# Editing an antibody against a DUF2769 protein

A tryptophan set in a helix is the most distinctive residue at this site on the DUF2769 domain-containing protein from a Candidatus Bathyarchaeota archaeon. Much of the remaining site is loop, offering prolines, a tyrosine and exposed backbone to the binder, an antibody Fv.

Target sequence: MGNKVPDSEENANRCLCPTCPTYKKSQLSGTLFCGRGKAQQKPIQTGCLCPNCPVWKQYSLDSMYYCAMGKSEEL

Starting design: VH: QVQLQESGPGLVAPSQSLSITCTVSGFSSTIYSDNWVRQPPGKGLEWLGMIAELDTTRYNSALKSRLSISKDNSKSQVFLKMNSLHTDDTARYYCARMYYNYMEYWGQGTTLTVSS VL: DIVLTQSPASLSASVGETVTITCRASGNIYNLLAWYQQKQGKSPQLLVYYTSNLADGVPSRFSGSGSGTQYSLKINSLQPDDFGSYYCQHTARPPWTFGGGTKLEIK

Folding the sequences together gives this model.
């Protein structure tokens, strides 16, 4: 199971997902999927920015596409 | 056009340390990470590690105690250091730039020989 | 770590034949699978990304497919320029491991 990402405004504000190509192409809503769970919309996976994300670094995450796969702690 | 070029010492004795430099030319507006990959003579590709924009690093699990990746953005350079060299570390070493999830740009590689 | 097992390790085929190379993952990689081509003495080049998307300039006789843990690369109507080595790589989670490779030789 992956590390937990706290559901906080600080983490949400640092999240890169709104700028990633999957988010834009899939017209996703929300942020911080690694801490909050899957996006409501089904992602069309066309690129992921996780390795460059400050939240991914801080919590030593080891997965990608949390918008499709859900919370880090449940993987 | 992004271009990558590796440079290194060529020949190093066992137990010593390796330092290889990847020099990147050209500019990109897309967020990226830079990766090191090696290939022993006649064998397959082995991923060594990466460095991303925030100096986030990840390493090959079997080699991580001997590896260090760093960068100098002012010189557009990425560095691979490897300690405690063995003859098994003889290989061609590549740097490659990953946009999103795939290594789109590769250097030509530089050969390291570890021999007495 | 996710291990990728490629098969076959080597393959001989004639120009005009159709060949298939497989890549099996030790865990689900969610279609985050790329294929690279490496010709003798050259650097690897991206061929297919996200399982089935062709990189720029790659002929349509190449196709990738798969899901979950089972993936393949198919080359229709083999050309002389297609001989070389092929590697799969996943990017589901670090480390970004490669498969062991498949050497495609002219018969």
């Amino acid at each position: 199971m992956g590390n937990k990402v706290p559901d906080s405004e600080e983490n949400a504000n640092r999240c890169l997902c709104p700028t990633c190509p999957t988010y834009k192409k899939s017209q996703l809503s929300g942020t911080l999927f690694c801490g909050r769970g899957k996006a409501q919309q089904k992602p069309i996976q066309t690129g992921c920015l996780c390795p460059n994300c400050p939240v991914w670094k801080q919590y030593s995450l080891d997965s990608m596409y949390y918008c499709a796969m859900g919370k880090s702690e449940e993987l | 056009q992004v271009q990558l070029q590796e440079s290194g010492p060529g020949l190093v004795a066992p137990s010593q340390s390796l330092s290889i430099t990847c020099t990147v030319s050209g500019f990109s507006s897309t967020i990226y990470s830079d990766n090191w990959v090696r290939q022993p003579p006649g064998k397959g590709l082995e991923w060594l590690g990466m460095i991303a924009e925030l100096d986030t690093t990840r390493y090959n699990s079997a080699l991580k105690s001997r590896l260090s990746i760093s960068k100098d953005n002012s010189k557009s350079q990425v560095f691979l250091k490897m300690n405690s060299l063995h003859t098994d570390d003889t290989a061609r070493y590549y740097c490659a730039r990953m946009y999103y999830n795939y290594m789109e740009y590769w250097g030509q590689g530089t050969t390291l020989t570890v021999s007495s | 770590d996710i291990v990728l097992t490629q098969s076959p390790a080597s393959l001989s085929a004639s120009v005009g034949e159709t060949v298939t190379i497989t890549c099996r993952a030790s865990g689900n990689i969610y279609n985050l699978l790329a294929w690279y081509q490496q010709k003798q003495g050259k650097s690897p080049q991206l061929l297919v990304y996200y399982t089935s998307n062709l990189a720029d300039g790659v002929p349509s006789r190449f196709s990738g497919s798969g899901s979950g843990t089972q993936y393949s690369l198919k080359i229709n109507s083999l050309q002389p320029d297609d001989f070389g080595s092929y590697y799969c790589q996943h990017t589901a989670r670090p480390p970004w491991t490669f498969g062991g490779g498949t050497k495609l030789e002219i018969k």

All structures and outcomes here come from computation, with no affinity measured. Numbering runs sequentially along each chain, and binder residues are marked VH or VL. Each step edits the running best, initially the starting design, and is compared with it.

## 1. VL Ala92 to Val

What does a larger, branched side chain do in CDR-L3?

Prediction: The effect is neutral, and alanine stays. It only grazes target Asp62, Ser63 and Met64, while valine grazes target Met64 and Met69, so the added carbons find no firm seat. Elsewhere, VH Met50 loses contact with target Trp56.

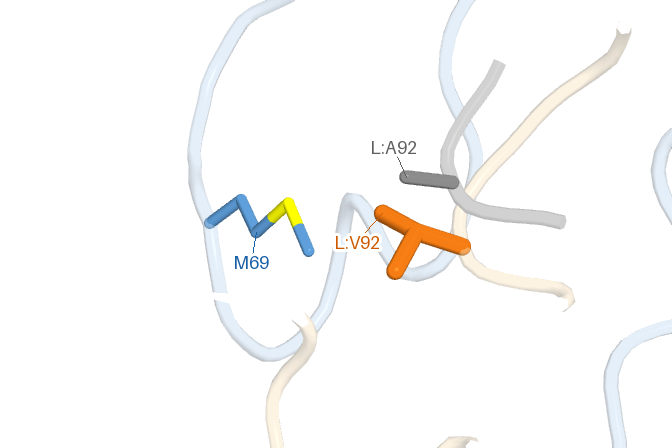
VL Ala92 to Val near target Met69, with the old side chain gray, the new one orange and the target blue. Only one of the repeated predictions is pictured each time, with dashes for its possible hydrogen bonds; the description keeps to bonds found in a majority of the models.

## 2. VL Tyr30 to His

How does a smaller ring fare in CDR-L1?

Prediction: Histidine outperforms tyrosine in silico and joins the running best. Either ring rests against target Met69, a common pairing of aromatic and sulfur-containing side chains. The contacts do not explain the preference.

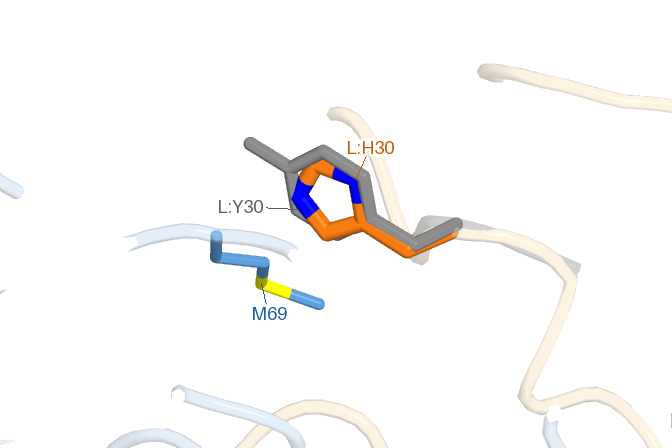
VL Tyr30 to His beside target Met69.

## 3. VL Asn31 to Ser

What follows from trading an amide for a hydroxyl next door?

Prediction: The calculation is indifferent, so asparagine remains. Neither residue touches the target consistently, which probably explains why swapping these small polar groups matters little.

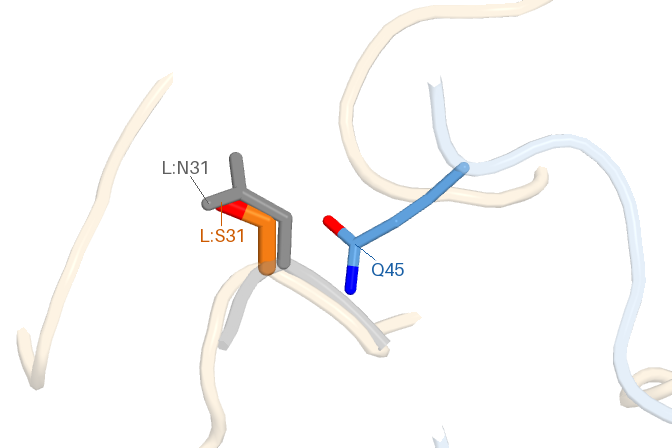
VL Asn31 to Ser, shown with target Gln45.

## 4. VH Arg58 to Leu

What happens when a long, charged CDR-H2 residue becomes shorter and nonpolar?

Prediction: The edit is strongly disfavored by the calculation and is dropped. Arginine lies against target Trp56 and hydrogen-bonds to the backbone of target Leu61. Leucine's side chain cannot make that bond, a plausible cause, but the variant cannot be placed reliably enough to read its contacts.

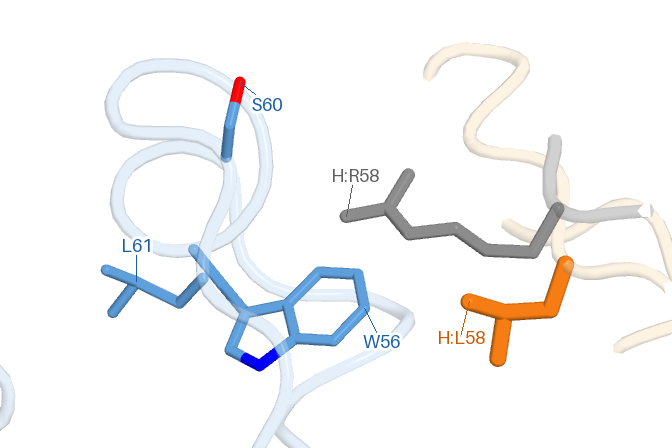
VH Arg58 to Leu with target Trp56, Ser60 and Leu61.

## 5. VH Asn101 to Asp

How does CDR-H3 respond to a negative charge with almost no change in shape?

Prediction: The predicted effect is positive, and aspartate is carried forward. Asparagine hydrogen-bonds to target Tyr65 and the backbone of target Cys48. Aspartate lacks the Cys48 bond in this model, but keeps the Tyr65 bond and settles against target Met64 and Tyr65. A carboxylate is a good acceptor for a tyrosine hydroxyl, which, with the closer fit, may account for the gain.

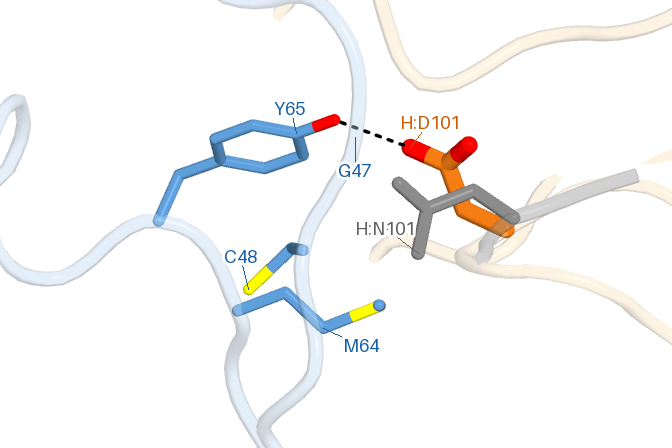
VH Asn101 to Asp among target Gly47, Cys48, Met64 and Tyr65.

## 6. VH Tyr100 to Asp

What does aspartate do at the neighboring position?

Prediction: This variant underperforms in silico, so tyrosine stays. The ring spreads across target Pro21, Gly47 and Leu49, whereas aspartate reaches only Gly47. A short, charged group seems a poor cover for this nonpolar patch.

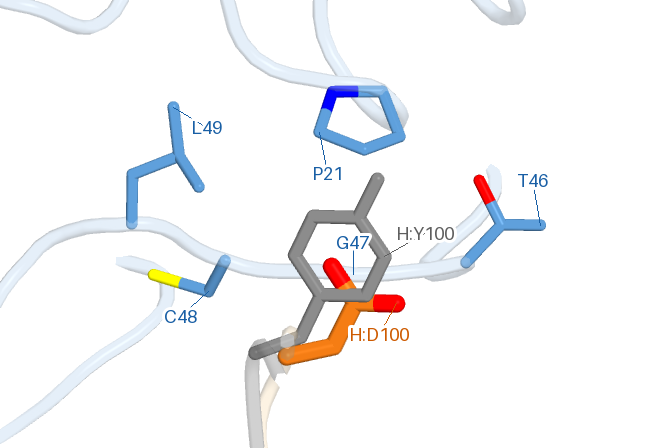
VH Tyr100 to Asp facing target Pro21, Gly47 and Leu49.

## 7. VL Arg93 to Lys

Does the kind of positive side chain matter here in CDR-L3?

Prediction: The designs come out about level, and arginine is retained. Each residue leans on target Asp62, keeping a positive charge near an acid, so arginine's guanidinium group appears dispensable.

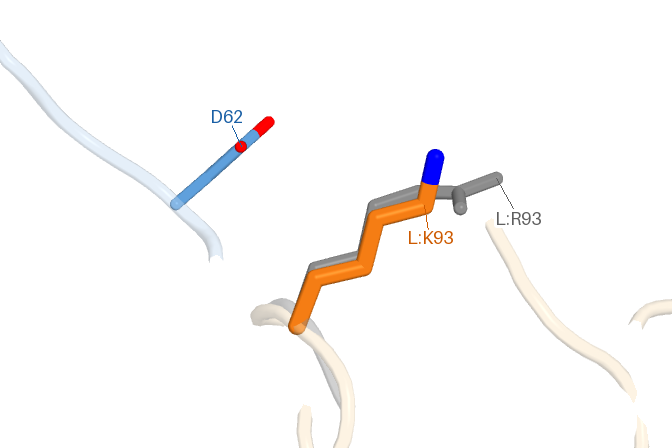
VL Arg93 to Lys beside target Asp62.

## 8. VH Glu53 to Asn

What comes of replacing a CDR-H2 acid with a shorter amide?

Prediction: Little changes in the calculation, and glutamate stays. Both residues touch target Asn52 and bond to it through their own backbone, which plausibly makes the side chain secondary.

Elsewhere, VH Asp101 and VL Asn53 gain hydrogen bonds to the target backbone at Cys48 and Gln45, respectively. VL Tyr49 meets target Thr46, while VH Thr56 leaves target Lys57. These shifts bring no net advantage.

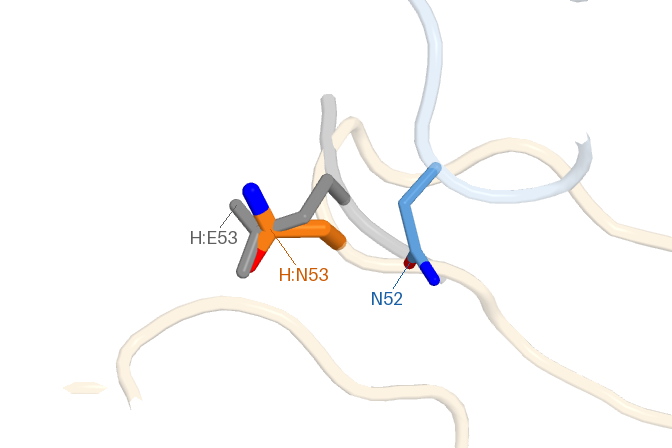
VH Glu53 to Asn next to target Asn52.

## 9. VH Arg58 to Leu

How does this edit fare now that the running best carries VH Asp101?

Prediction: The predicted effect is again strongly negative, and arginine remains. This time leucine is seen against target Trp56, but without the bond to target Leu61, and VL Arg93 loses contact with target Asp62. Touching the tryptophan is apparently not enough.

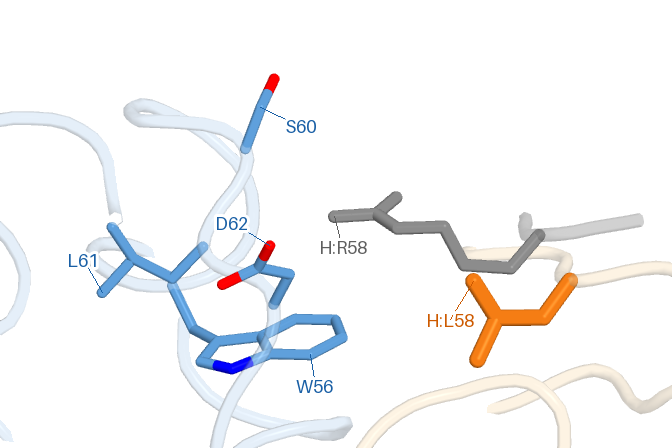
VH Arg58 to Leu with target Trp56, Ser60, Leu61 and Asp62.

## 10. VL Leu32 to Asn

What does a polar residue of similar size do in CDR-L1?

Prediction: It is neither favored nor disfavored, so leucine is kept. Asparagine sits against target Tyr65 as leucine does, suggesting that this contact need not be hydrophobic. VH Met50 gains contact with target Trp56, while VL Trp96 parts from target Pro51.

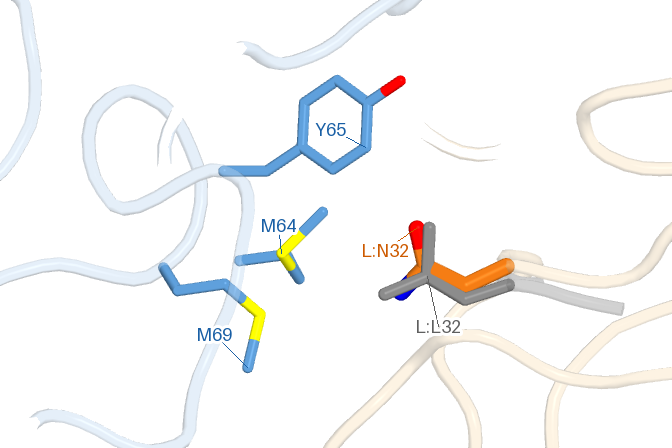
VL Leu32 to Asn near target Met64, Tyr65 and Met69.

## 11. VH Asp101 to Tyr

What if an aromatic ring replaces the CDR-H3 carboxylate?

Prediction: Tyrosine underperforms in silico by a wide margin and is discarded. Aspartate fits against target Met64 and Tyr65 and hydrogen-bonds to the latter, whereas the new ring merely brushes Tyr65. The space probably suits a compact polar group.

VH Met50 meets target Trp56, VH Ala52 meets target Pro51, and VL Trp96 shifts from target Pro51 to Met64, without making up the loss.

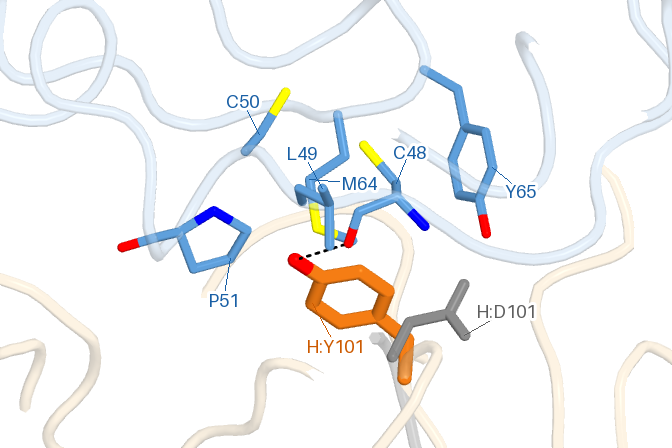
VH Asp101 to Tyr among target Cys48, Pro51, Met64 and Tyr65.

## 12. VH Ala52 to Pro

What is the effect of constraining the CDR-H2 backbone?

Prediction: The calculation heavily disfavors proline, and alanine stays. Alanine nestles against target Asn52, while the variant yields no trustworthy arrangement on the target. Proline may distort the loop through which VH Glu53 and VH Leu54 make backbone hydrogen bonds, though this is inference.

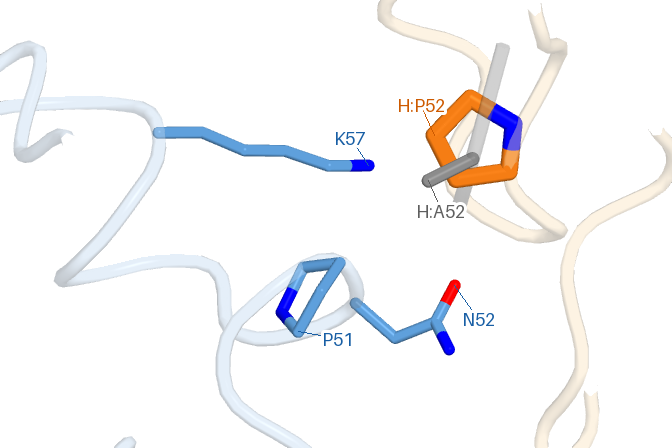
VH Ala52 to Pro near target Pro51, Asn52 and Lys57.

## 13. VH Arg58 to Tyr

How does a ring bearing a hydroxyl compare with arginine?

Prediction: It falls far behind in silico, leaving the running best unchanged. Tyrosine could in principle mimic arginine's contact with target Trp56 and its bond to target Leu61, but no dependable model of the complex emerges. Together with the leucine results, this suggests a need for arginine's reach, charge or donor geometry.

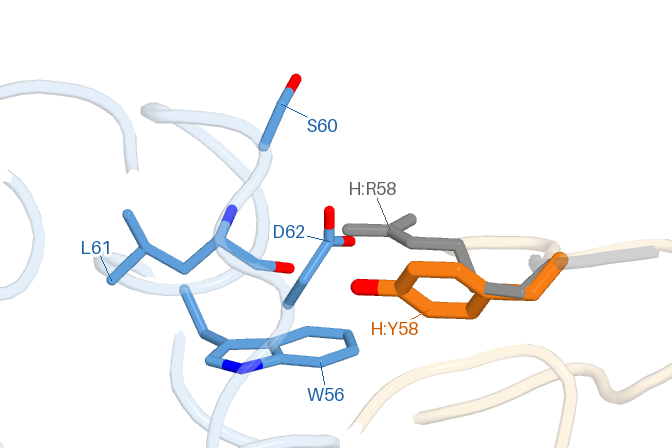
VH Arg58 to Tyr, laid onto the earlier design's pose, with target Trp56, Ser60, Leu61 and Asp62.

## 14. VL Pro94 to Val

What happens when a CDR-L3 proline gives way to a branched residue?

Prediction: The predicted effect is large and positive, and valine enters the running best. Going into this step, proline contacts only target Asp62. Valine keeps that contact, reaches target Trp56 and forms a main-chain hydrogen bond with the Asp62 backbone. Valine has the backbone NH that proline lacks, a likely source of the gain.

VH Arg58 also gains a bond to the backbone of target Trp56 and contact with target Ser60, and VH Ala52 meets target Pro51. Contacts lapse between VH Asp101 and target Met64, and between VL Trp96 and target Pro51.

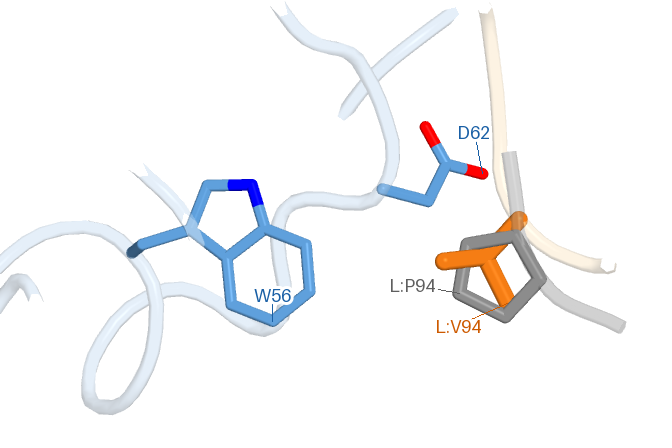
VL Pro94 to Val beside target Trp56 and Asp62.

## 15. VL Tyr50 to Leu

What follows from making this CDR-L2 residue aliphatic?

Prediction: The computed outcome is essentially unchanged, and tyrosine stays. Leucine preserves the contact with target Thr46 but gives up tyrosine's hydrogen bonds to target Tyr65 and the Gly47 backbone. Gains elsewhere may compensate: VH Ile31 meets target Leu49, VL Trp96 meets target Pro51, and the VL His30 backbone bonds to target Gln45.

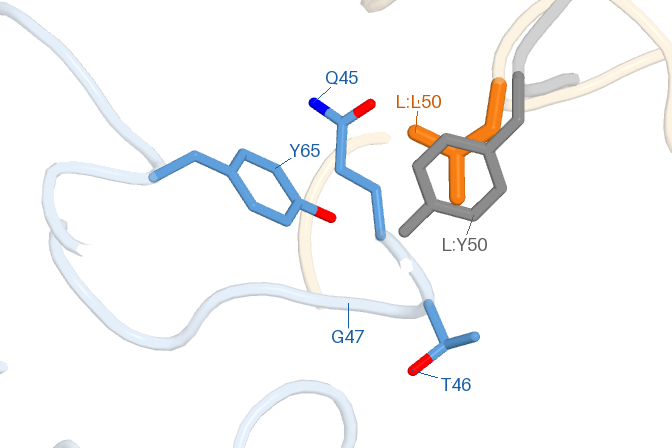
VL Tyr50 to Leu with target Gln45, Thr46, Gly47 and Tyr65.

## What this target wants

The overall best design combines VL Tyr30 to His, VH Asn101 to Asp and VL Pro94 to Val. It far outperforms the start in silico, and its interface is modelled with confidence.

Final design: VH: QVQLQESGPGLVAPSQSLSITCTVSGFSSTIYSDNWVRQPPGKGLEWLGMIAELDTTRYNSALKSRLSISKDNSKSQVFLKMNSLHTDDTARYYCARMYYDYMEYWGQGTTLTVSS VL: DIVLTQSPASLSASVGETVTITCRASGNIHNLLAWYQQKQGKSPQLLVYYTSNLADGVPSRFSGSGSGTQYSLKINSLQPDDFGSYYCQHTARVPWTFGGGTKLEIK

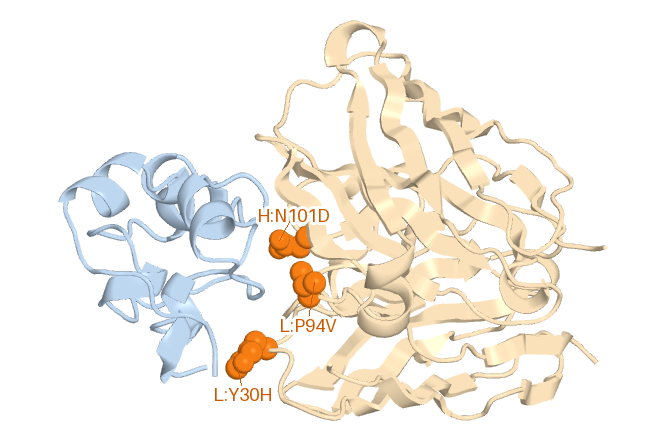
The final complex, with the target pale blue, the binder pale orange and the side chains that differ from the start as orange spheres.

Around target Trp56, the predictions favor arginine at VH 58, bonding to the target backbone, and valine at VL 94, whose main chain pairs with target Asp62. They also favor a compact acceptor, best of those tried aspartate, at VH 101 against target Tyr65. A broad ring is preferred at VH 100 over target Pro21 and Leu49, and histidine at VL 30 beside target Met69.

The edits tried at VH 53 and at VL 31, 32, 50, 92 and 93 make little computed difference. The predictions argue against leucine or tyrosine at VH 58, proline at VH 52, a short acid at VH 100 and a bulky ring at VH 101.